Biochemist: An aspartate on a short helix sits amid the site on our target, a C-type lysozyme inhibitor domain-containing protein from Methylophilus sp. TWE2.

The target sequence: MKSVTYLGTFAATFLILCTGCSHKIEETYESISNPKLKLEINNKEATISSDSGSIKYEVAASGSNGFRLKRPGSSYELGFDRQGNTWVCDQCVQPEHTLPTTWEKK

The starting antibody Fv: VH: EVQLVQSGAEVKKPGASVKVSCKASGYTFTEFFYHWVRQAPGQGLEWMGRIVALIGNTNYAQKFQGRVTMTRDTSISTAYMELSRLRSDDTAVYYCARTGRYYWGQGTLVTVSS VL: QSVLTQPPSVSEAPRQRVTISCSGSSSIIEDYAVHWYQQLPGKAPKLLIYYYDKRLAGVSDRFSGSKSGTSASLAISGLQSEDEADYYCAATGFSSSGTVFGGGTKLTVL

Predicted complex (target, then binder):
Amino acid sequence: MKSVTYLGTFAATFLILCTGCSHKIEETYESISNPKLKLEINNKEATISSDSGSIKYEVAASGSNGFRLKRPGSSYELGFDRQGNTWVCDQCVQPEHTLPTTWEKK
Amino acid sequence: EVQLVQSGAEVKKPGASVKVSCKASGYTFTEFFYHWVRQAPGQGLEWMGRIVALIGNTNYAQKFQGRVTMTRDTSISTAYMELSRLRSDDTAVYYCARTGRYYWGQGTLVTVSS
Amino acid sequence: QSVLTQPPSVSEAPRQRVTISCSGSSSIIEDYAVHWYQQLPGKAPKLLIYYYDKRLAGVSDRFSGSKSGTSASLAISGLQSEDEADYYCAATGFSSSGTVFGGGTKLTVL
């Protein structure tokens, strides 16, 4: 008797948890040199995505003049510095991988 | 094939200005920043500033504010650094470096002597 | 005075190990990425280690970097005479604050 009620409650809890988790995007940026590259920030999480996949970052710091992105488990950080309507990222170019250095907010 | 080629050595008098060029090849110039670093004889490396090639915005080390001007000409893939009101302690090798600082120019010796 | 402090010189015998320290304020070490450069006489600086401990492709595995507390370190094992050079740490910020170099360390192989 209680197991059937528990399963119903558990299923309803599942549906509620799924409806709010992944569709709120607070800020969106695009690479100026490659507009197919997008950076989306939601709360403390950021995703850089392209046609071929995506990489998730933690927002390590943010403010009116820019933000920092960090990969979990890494000392690697990307700094996005605001220059008018352009966000510039000196650390986006690294020997092992390259991201565009100039971004605009959408 | 990525290259940064700087202009040749210069000899200047105190009070003059010098403009050093850094020509890029092998890639799209406007996708990167260009940093300028100098080194006086027998001394360490000193960051002077950088320019964002796409938009022309600059950030200068406080020591050089008011004396340094960084510019670029995107049509010829060239970054420039100009230092004014030269004095003898500005004698140094001046380097340009691309974003990531893996690629450096060969350096430009600027000698300031009376 | 440099914001990043390195010993002015270090020396050690061939085939031994040496460590070069790079110390800064906690905000510099915590908020910046630290890199290591080798400079041979008359040459432009050469990047060895980026982001504290990532070795550039083509750099010998005798070179390693680390971070501990408010310090970063470059270690060179199996010392060879061609390792004699000046070594610089550098901190790069994620904002418009730019780059800071340490004062440099001259390595002598005895």

Structural biologist: That is Asp90. Every structure and binding outcome here is a computed prediction, not a measurement. Antibody residues carry HC or LC for heavy or light chain, numbered sequentially along each; unprefixed residues are the target's.

Biochemist: LC Leu56→Ile alters a CDR-L2 residue resting on Pro95. Claim: this candidate and the starting antibody bind about equally. True or false?

Structural biologist: True, as predicted, so the parent sequence stays. Isoleucine offers Pro95 a similar hydrophobic contact.

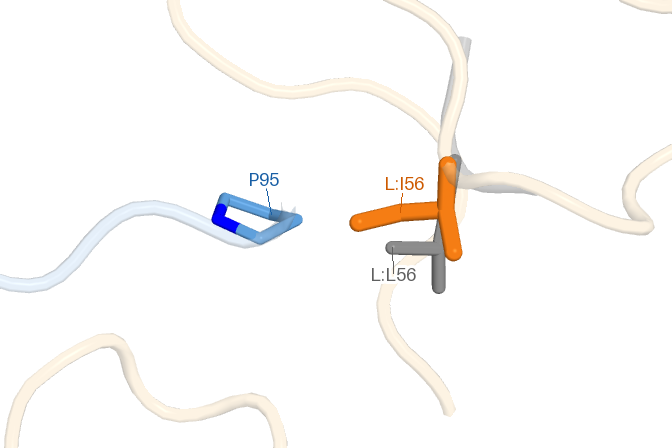
LC Leu56→Ile beside Pro95, with the old side chain gray, the new orange and the target blue. In every panel, a dashed line is a polar contact in that particular model; the text goes by what most predictions agree on, which may be fewer bonds.

Biochemist: HC Leu54 lies against Ile32 and Thr102, and LC Phe94 against Arg68. Does HC Leu54→Asn with LC Phe94→Lys reduce binding?

Structural biologist: No, predicted binding increases, and both enter the parent sequence. The asparagine hydrogen-bonds to Thr102. The lysine only grazes the target, but LC Ser95 now meets Arg68 and LC Ser96's backbone bonds to Gln91. Either mutation could be responsible.

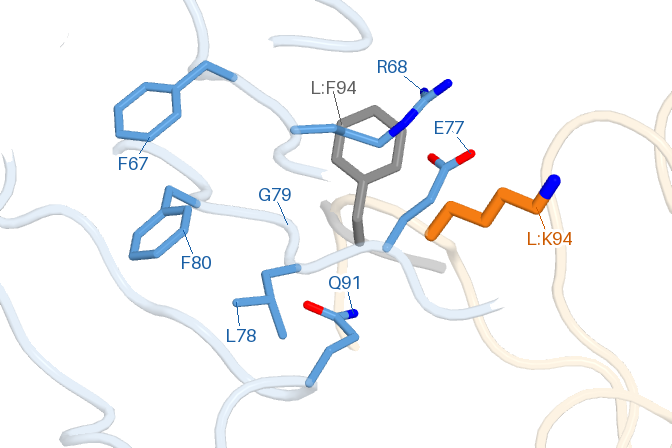
LC Phe94→Lys with Arg68, Glu77, Gly79 and Gln91.

Biochemist: LC Tyr51 contacts Tyr76, while LC Lys94 skims the surface around Arg68. Your verdict on LC Tyr51→Asn with LC Lys94→Ser: help, hindrance or neither?

Structural biologist: Neither, in the model, so they aren't kept. The asparagine retains Tyr76 and hydrogen-bonds to Gln94, perhaps offsetting CDR-L3's lost contacts with Arg68, Asp90 and Gln91.

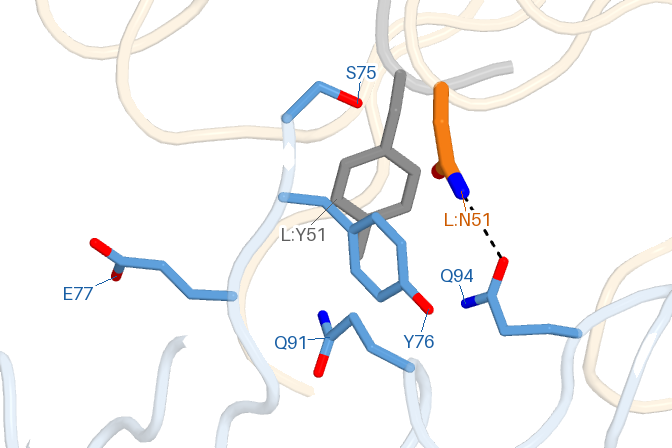
LC Tyr51→Asn with Tyr76, Glu77 and Gln94.

Biochemist: HC Tyr102→Val changes a CDR-H3 residue lacking any consistent target contact. True or false: binding stays about equal?

Structural biologist: True, by prediction, and the parent sequence stands. Valine merely brushes Pro95, suggesting a peripheral position.

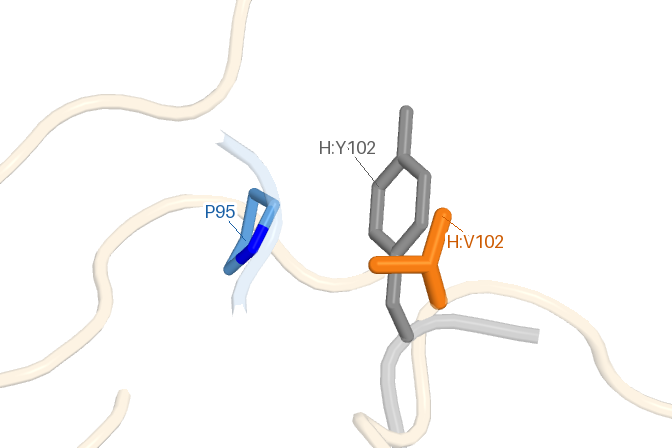
HC Tyr102→Val near Pro95.

Biochemist: HC Asn57 just reaches Gln83, and LC Lys94's light contacts include Glu77. Does HC Asn57→Gln with LC Lys94→Glu reduce binding?

Structural biologist: Yes, predicted binding falls sharply, and both are dropped. Glutamine hydrogen-bonds to Gln83, but glutamate finds no stable partner, and its neighbors lose Arg68, Asp90 and Gln91. Negative charge may suit this largely acidic patch poorly, though that mutation isn't isolated.

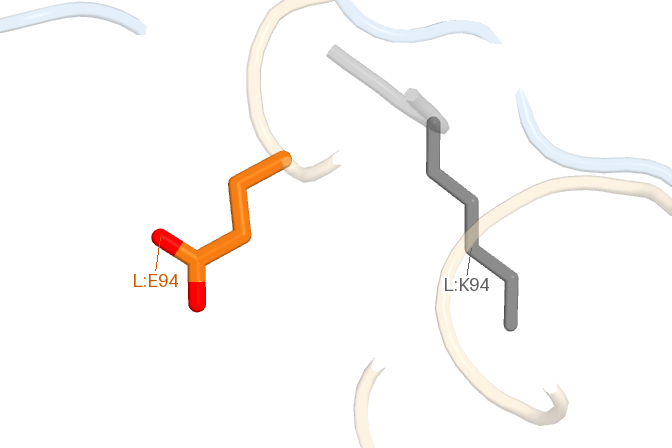
LC Lys94→Glu, with the old binder overlaid on the new pose and no target residue close enough to draw.

Biochemist: HC Phe32 touches Val93; HC Phe33 covers Val88, Cys89, Asp90 and Thr101; HC Thr99 meets Asp90 and Val93. Do HC Phe32→Tyr, HC Phe33→Ile and HC Thr99→Ser together help, hinder or neither?

Structural biologist: They help predicted binding, and this becomes the parent sequence. Tyrosine keeps Val93, isoleucine keeps all but Cys89, and serine hydrogen-bonds to Asp90 while retaining Val93. Smaller side chains may accommodate the aspartate better, but the credit can't be divided.

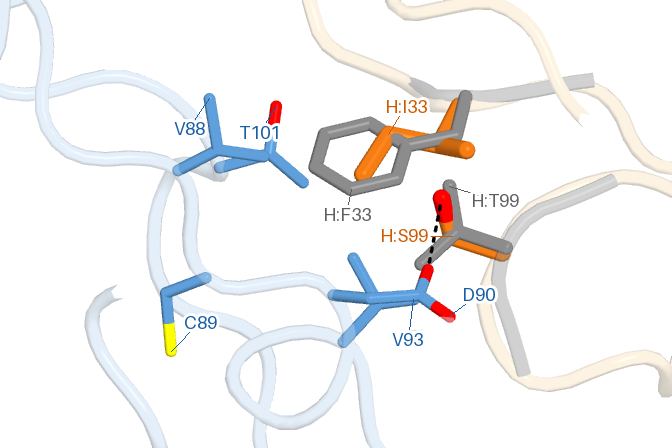
HC Phe33→Ile and HC Thr99→Ser with Val88, Asp90, Val93 and Thr101.

Biochemist: HC Ile33 now sits against Val88, Asp90 and Thr101, and LC Ser95 against Arg68. Claim: HC Ile33→Lys with LC Ser95→Gln leaves binding about equal.

Structural biologist: False; predicted binding is far worse, and neither is kept. The model cannot place the antibody reliably, so contacts offer no explanation. Burying a charge against Val88 could be costly.

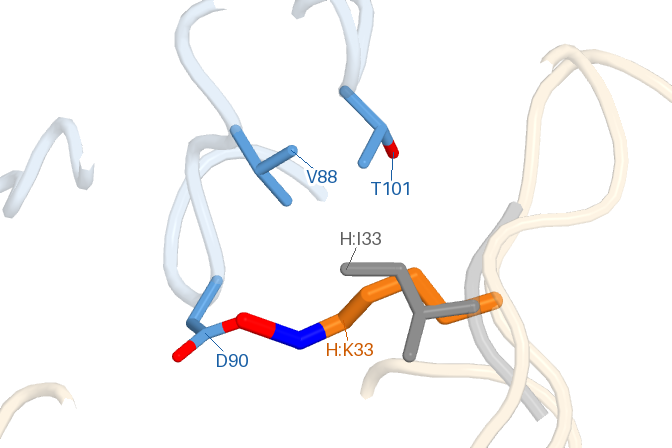
HC Ile33→Lys with Val88, Asp90 and Thr101.

Biochemist: HC Glu31's backbone bonds to Thr101, HC Ile55 leans on Thr86, and HC Ser99 bonds to Asp90. Does combining HC Glu31→Arg, HC Ile55→Asn and HC Ser99→Thr reduce binding?

Structural biologist: Yes, greatly, in the prediction, so the parent sequence stays. The antibody shifts, leaving the arginine and asparagine only glancing contacts. Threonine retains Val93, but it and HC His35 lack the hydrogen bonds to Asp90. A new salt bridge from HC Arg50 to Asp90 apparently cannot compensate.

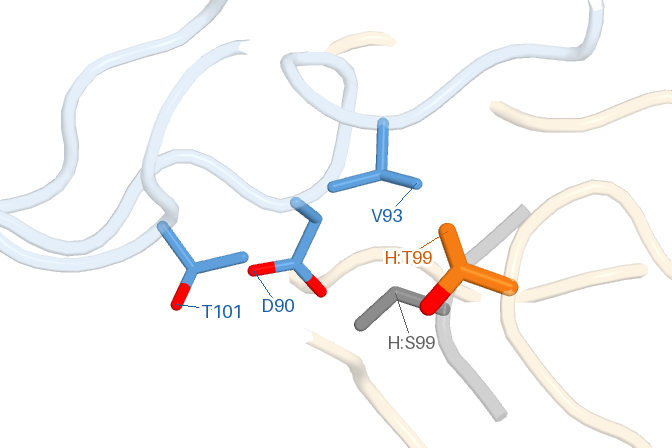
HC Ser99→Thr with Asp90, Val93 and Thr101.

Biochemist: What about HC Ile33→Lys, at the Val88 contact, with LC Gly93→Val, where the glycine backbone bonds to Gln91? Help, hindrance or neither?

Structural biologist: A large predicted hindrance, and the candidate is dropped. Again no trustworthy pose emerges. The shared lysine is suspect, although valine might also distort CDR-L3.

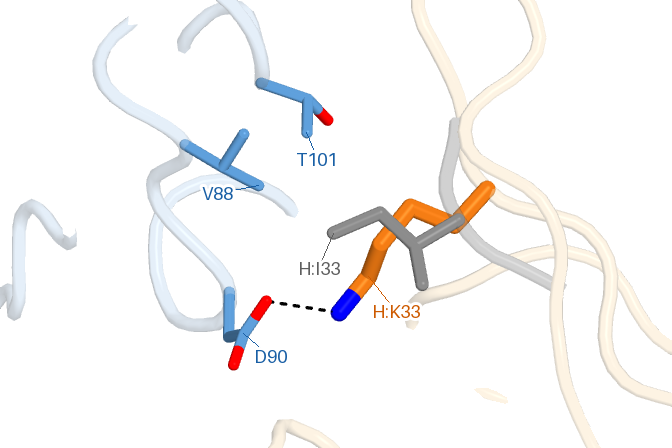
HC Ile33→Lys beside Val88, Asp90 and Thr101.

Biochemist: HC Glu31 and LC Ser96 make backbone bonds to Thr101 and Gln91 respectively, while HC Asn54 now only grazes Ile32 and Thr102. Claim: HC Glu31→Lys, HC Asn54→Met and LC Ser96→Phe together leave binding about equal.

Structural biologist: True, as modelled; none is carried forward. Lysine preserves the backbone bond, and methionine lies against Ile32, Ser33 and Thr102. Phenylalanine loses the Gln91 bond, so gains and losses may cancel.

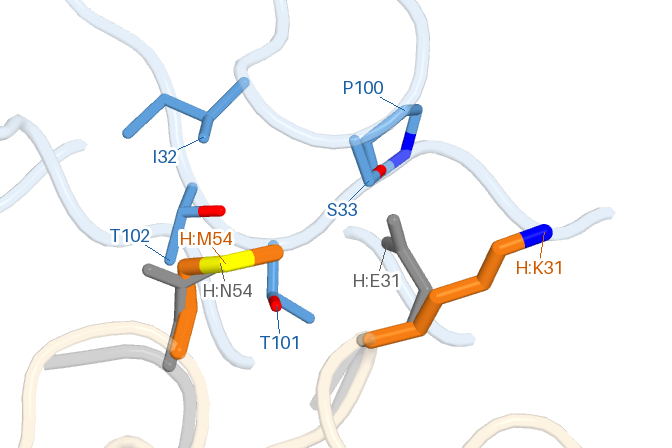
HC Asn54→Met and HC Glu31→Lys with Ile32, Ser33, Thr101 and Thr102.

Biochemist: HC Arg101 forms a salt bridge with Asp90, and LC Ser96 has that Gln91 bond. Does HC Arg101→Lys with LC Ser96→Ala reduce binding?

Structural biologist: Yes, predicted binding weakens, so the parent sequence stands. Lysine makes no lasting contact, alanine loses the Gln91 bond, and HC Ser99's bond to Asp90 disappears. Charge alone probably cannot replace arginine's reach and hydrogen-bonding geometry, though the alanine may contribute.

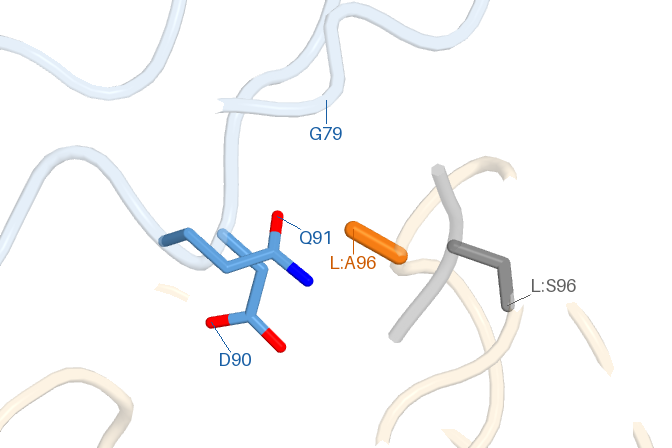
LC Ser96→Ala with Gly79, Asp90 and Gln91.

Biochemist: LC Ser95 in CDR-L3 touches Arg68. Your verdict on LC Ser95→Ile?

Structural biologist: A predicted help, and it joins the parent sequence. Isoleucine spans Phe67, Arg68 and Asp81, plausibly burying surface that serine leaves open. Elsewhere, HC Arg50 gains a salt bridge with Asp81, and LC Tyr51 bonds to Glu77's backbone.

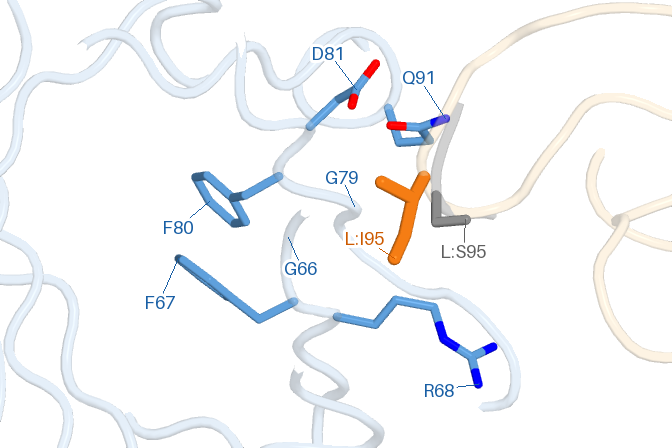
LC Ser95→Ile with Phe67, Arg68 and Asp81.

Biochemist: HC Ile33 contacts Val88, Asp90 and Thr101, and HC Arg50 pairs with Asp81. Framework residue LC Tyr50 rests on Pro95 and bonds to Glu96. Claim: HC Ile33→Arg, HC Arg50→Gln and LC Tyr50→Trp together leave binding about equal.

Structural biologist: False; predicted binding is worse, and none is kept. The new arginine bridges Asp81 and Asp90, but HC His35 and HC Arg101 lose their bonds to Asp90, suggesting it displaces established partners. Glutamine bonds to Gln83, and tryptophan trades Pro95 and Glu96 for Tyr76 and Gln94; either could also matter.

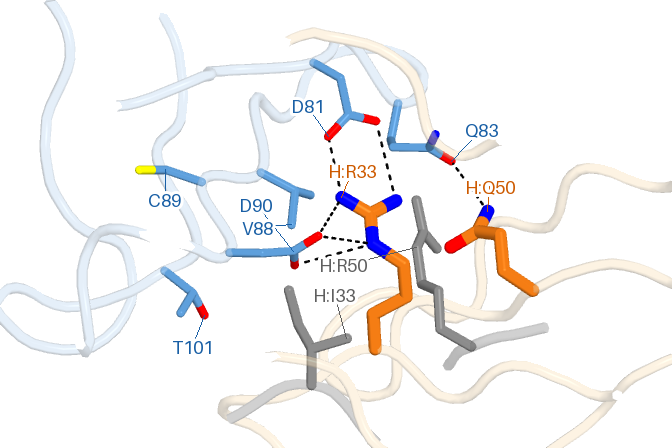
HC Ile33→Arg and HC Arg50→Gln with Asp81, Gln83, Val88 and Asp90.

Biochemist: LC Val34 in CDR-L1 has no regular target partner. Does LC Val34→Ile reduce binding?

Structural biologist: No, predicted binding holds, and the parent sequence is unchanged. Isoleucine also stays clear of the target, which probably explains it.

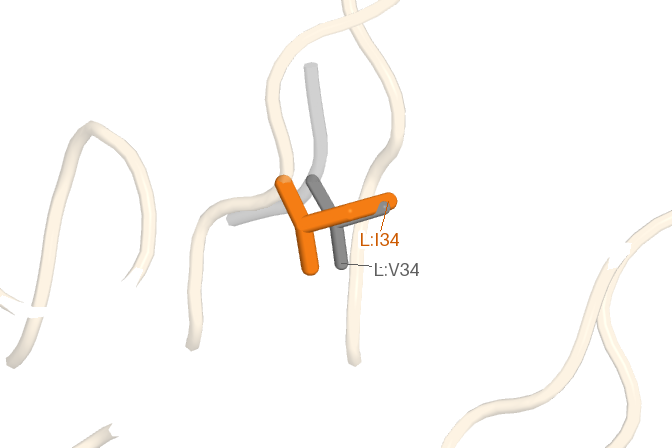
LC Val34→Ile, with no target residue near enough to draw.

Biochemist: LC Leu56→Val shortens the side chain resting on Pro95. Help, hindrance or neither?

Structural biologist: Neither, really, by prediction, so leucine stays. Valine only skims Pro95 and Glu96, suggesting close packing here adds little.

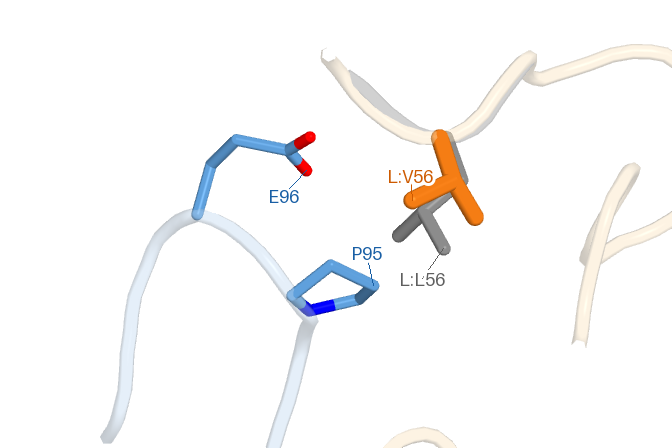
LC Leu56→Val with Pro95 and Glu96.

Biochemist: Which candidate is best overall?

Structural biologist: The one carrying HC Phe32→Tyr, HC Phe33→Ile, HC Leu54→Asn, HC Thr99→Ser, LC Phe94→Lys and LC Ser95→Ile. It has a confidently modelled interface and is predicted to bind far better than the start.

Its sequence: VH: EVQLVQSGAEVKKPGASVKVSCKASGYTFTEYIYHWVRQAPGQGLEWMGRIVANIGNTNYAQKFQGRVTMTRDTSISTAYMELSRLRSDDTAVYYCARSGRYYWGQGTLVTVSS VL: QSVLTQPPSVSEAPRQRVTISCSGSSSIIEDYAVHWYQQLPGKAPKLLIYYYDKRLAGVSDRFSGSKSGTSASLAISGLQSEDEADYYCAATGKISSGTVFGGGTKLTVL

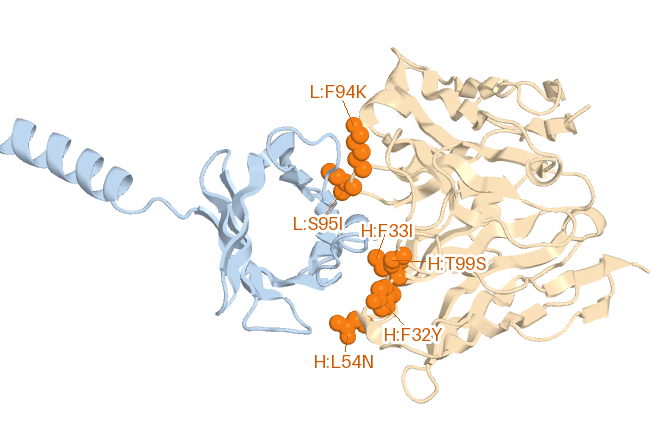
The whole final complex, with the target pale blue, the binder pale orange and side chains differing from the start as orange spheres.

Biochemist: So what does this target want from a binder?

Structural biologist: The predictions favor surrounding Asp90 with polar partners: a salt bridge from HC Arg101 and hydrogen bonds from HC His35, HC Ser99 and LC Ser97. Around these they favor uncharged packing, with HC Ile33 and HC Val52 on Val88, HC Tyr32 on Val93 and HC Ile55 on Thr86. Hydrophobic LC Ile95, against Phe67 and Arg68, is the only gain traced to a single mutation. Farther out, HC Arg50 pairs with Asp81 and LC Tyr50 with Glu96, while LC position 56 accepts leucine, isoleucine or valine.

They disfavor candidates with positive charge at HC position 33, glutamate at LC position 94, lysine replacing HC Arg101, or other changes that strip Asp90 of its partners, although all these warnings come from combined mutations.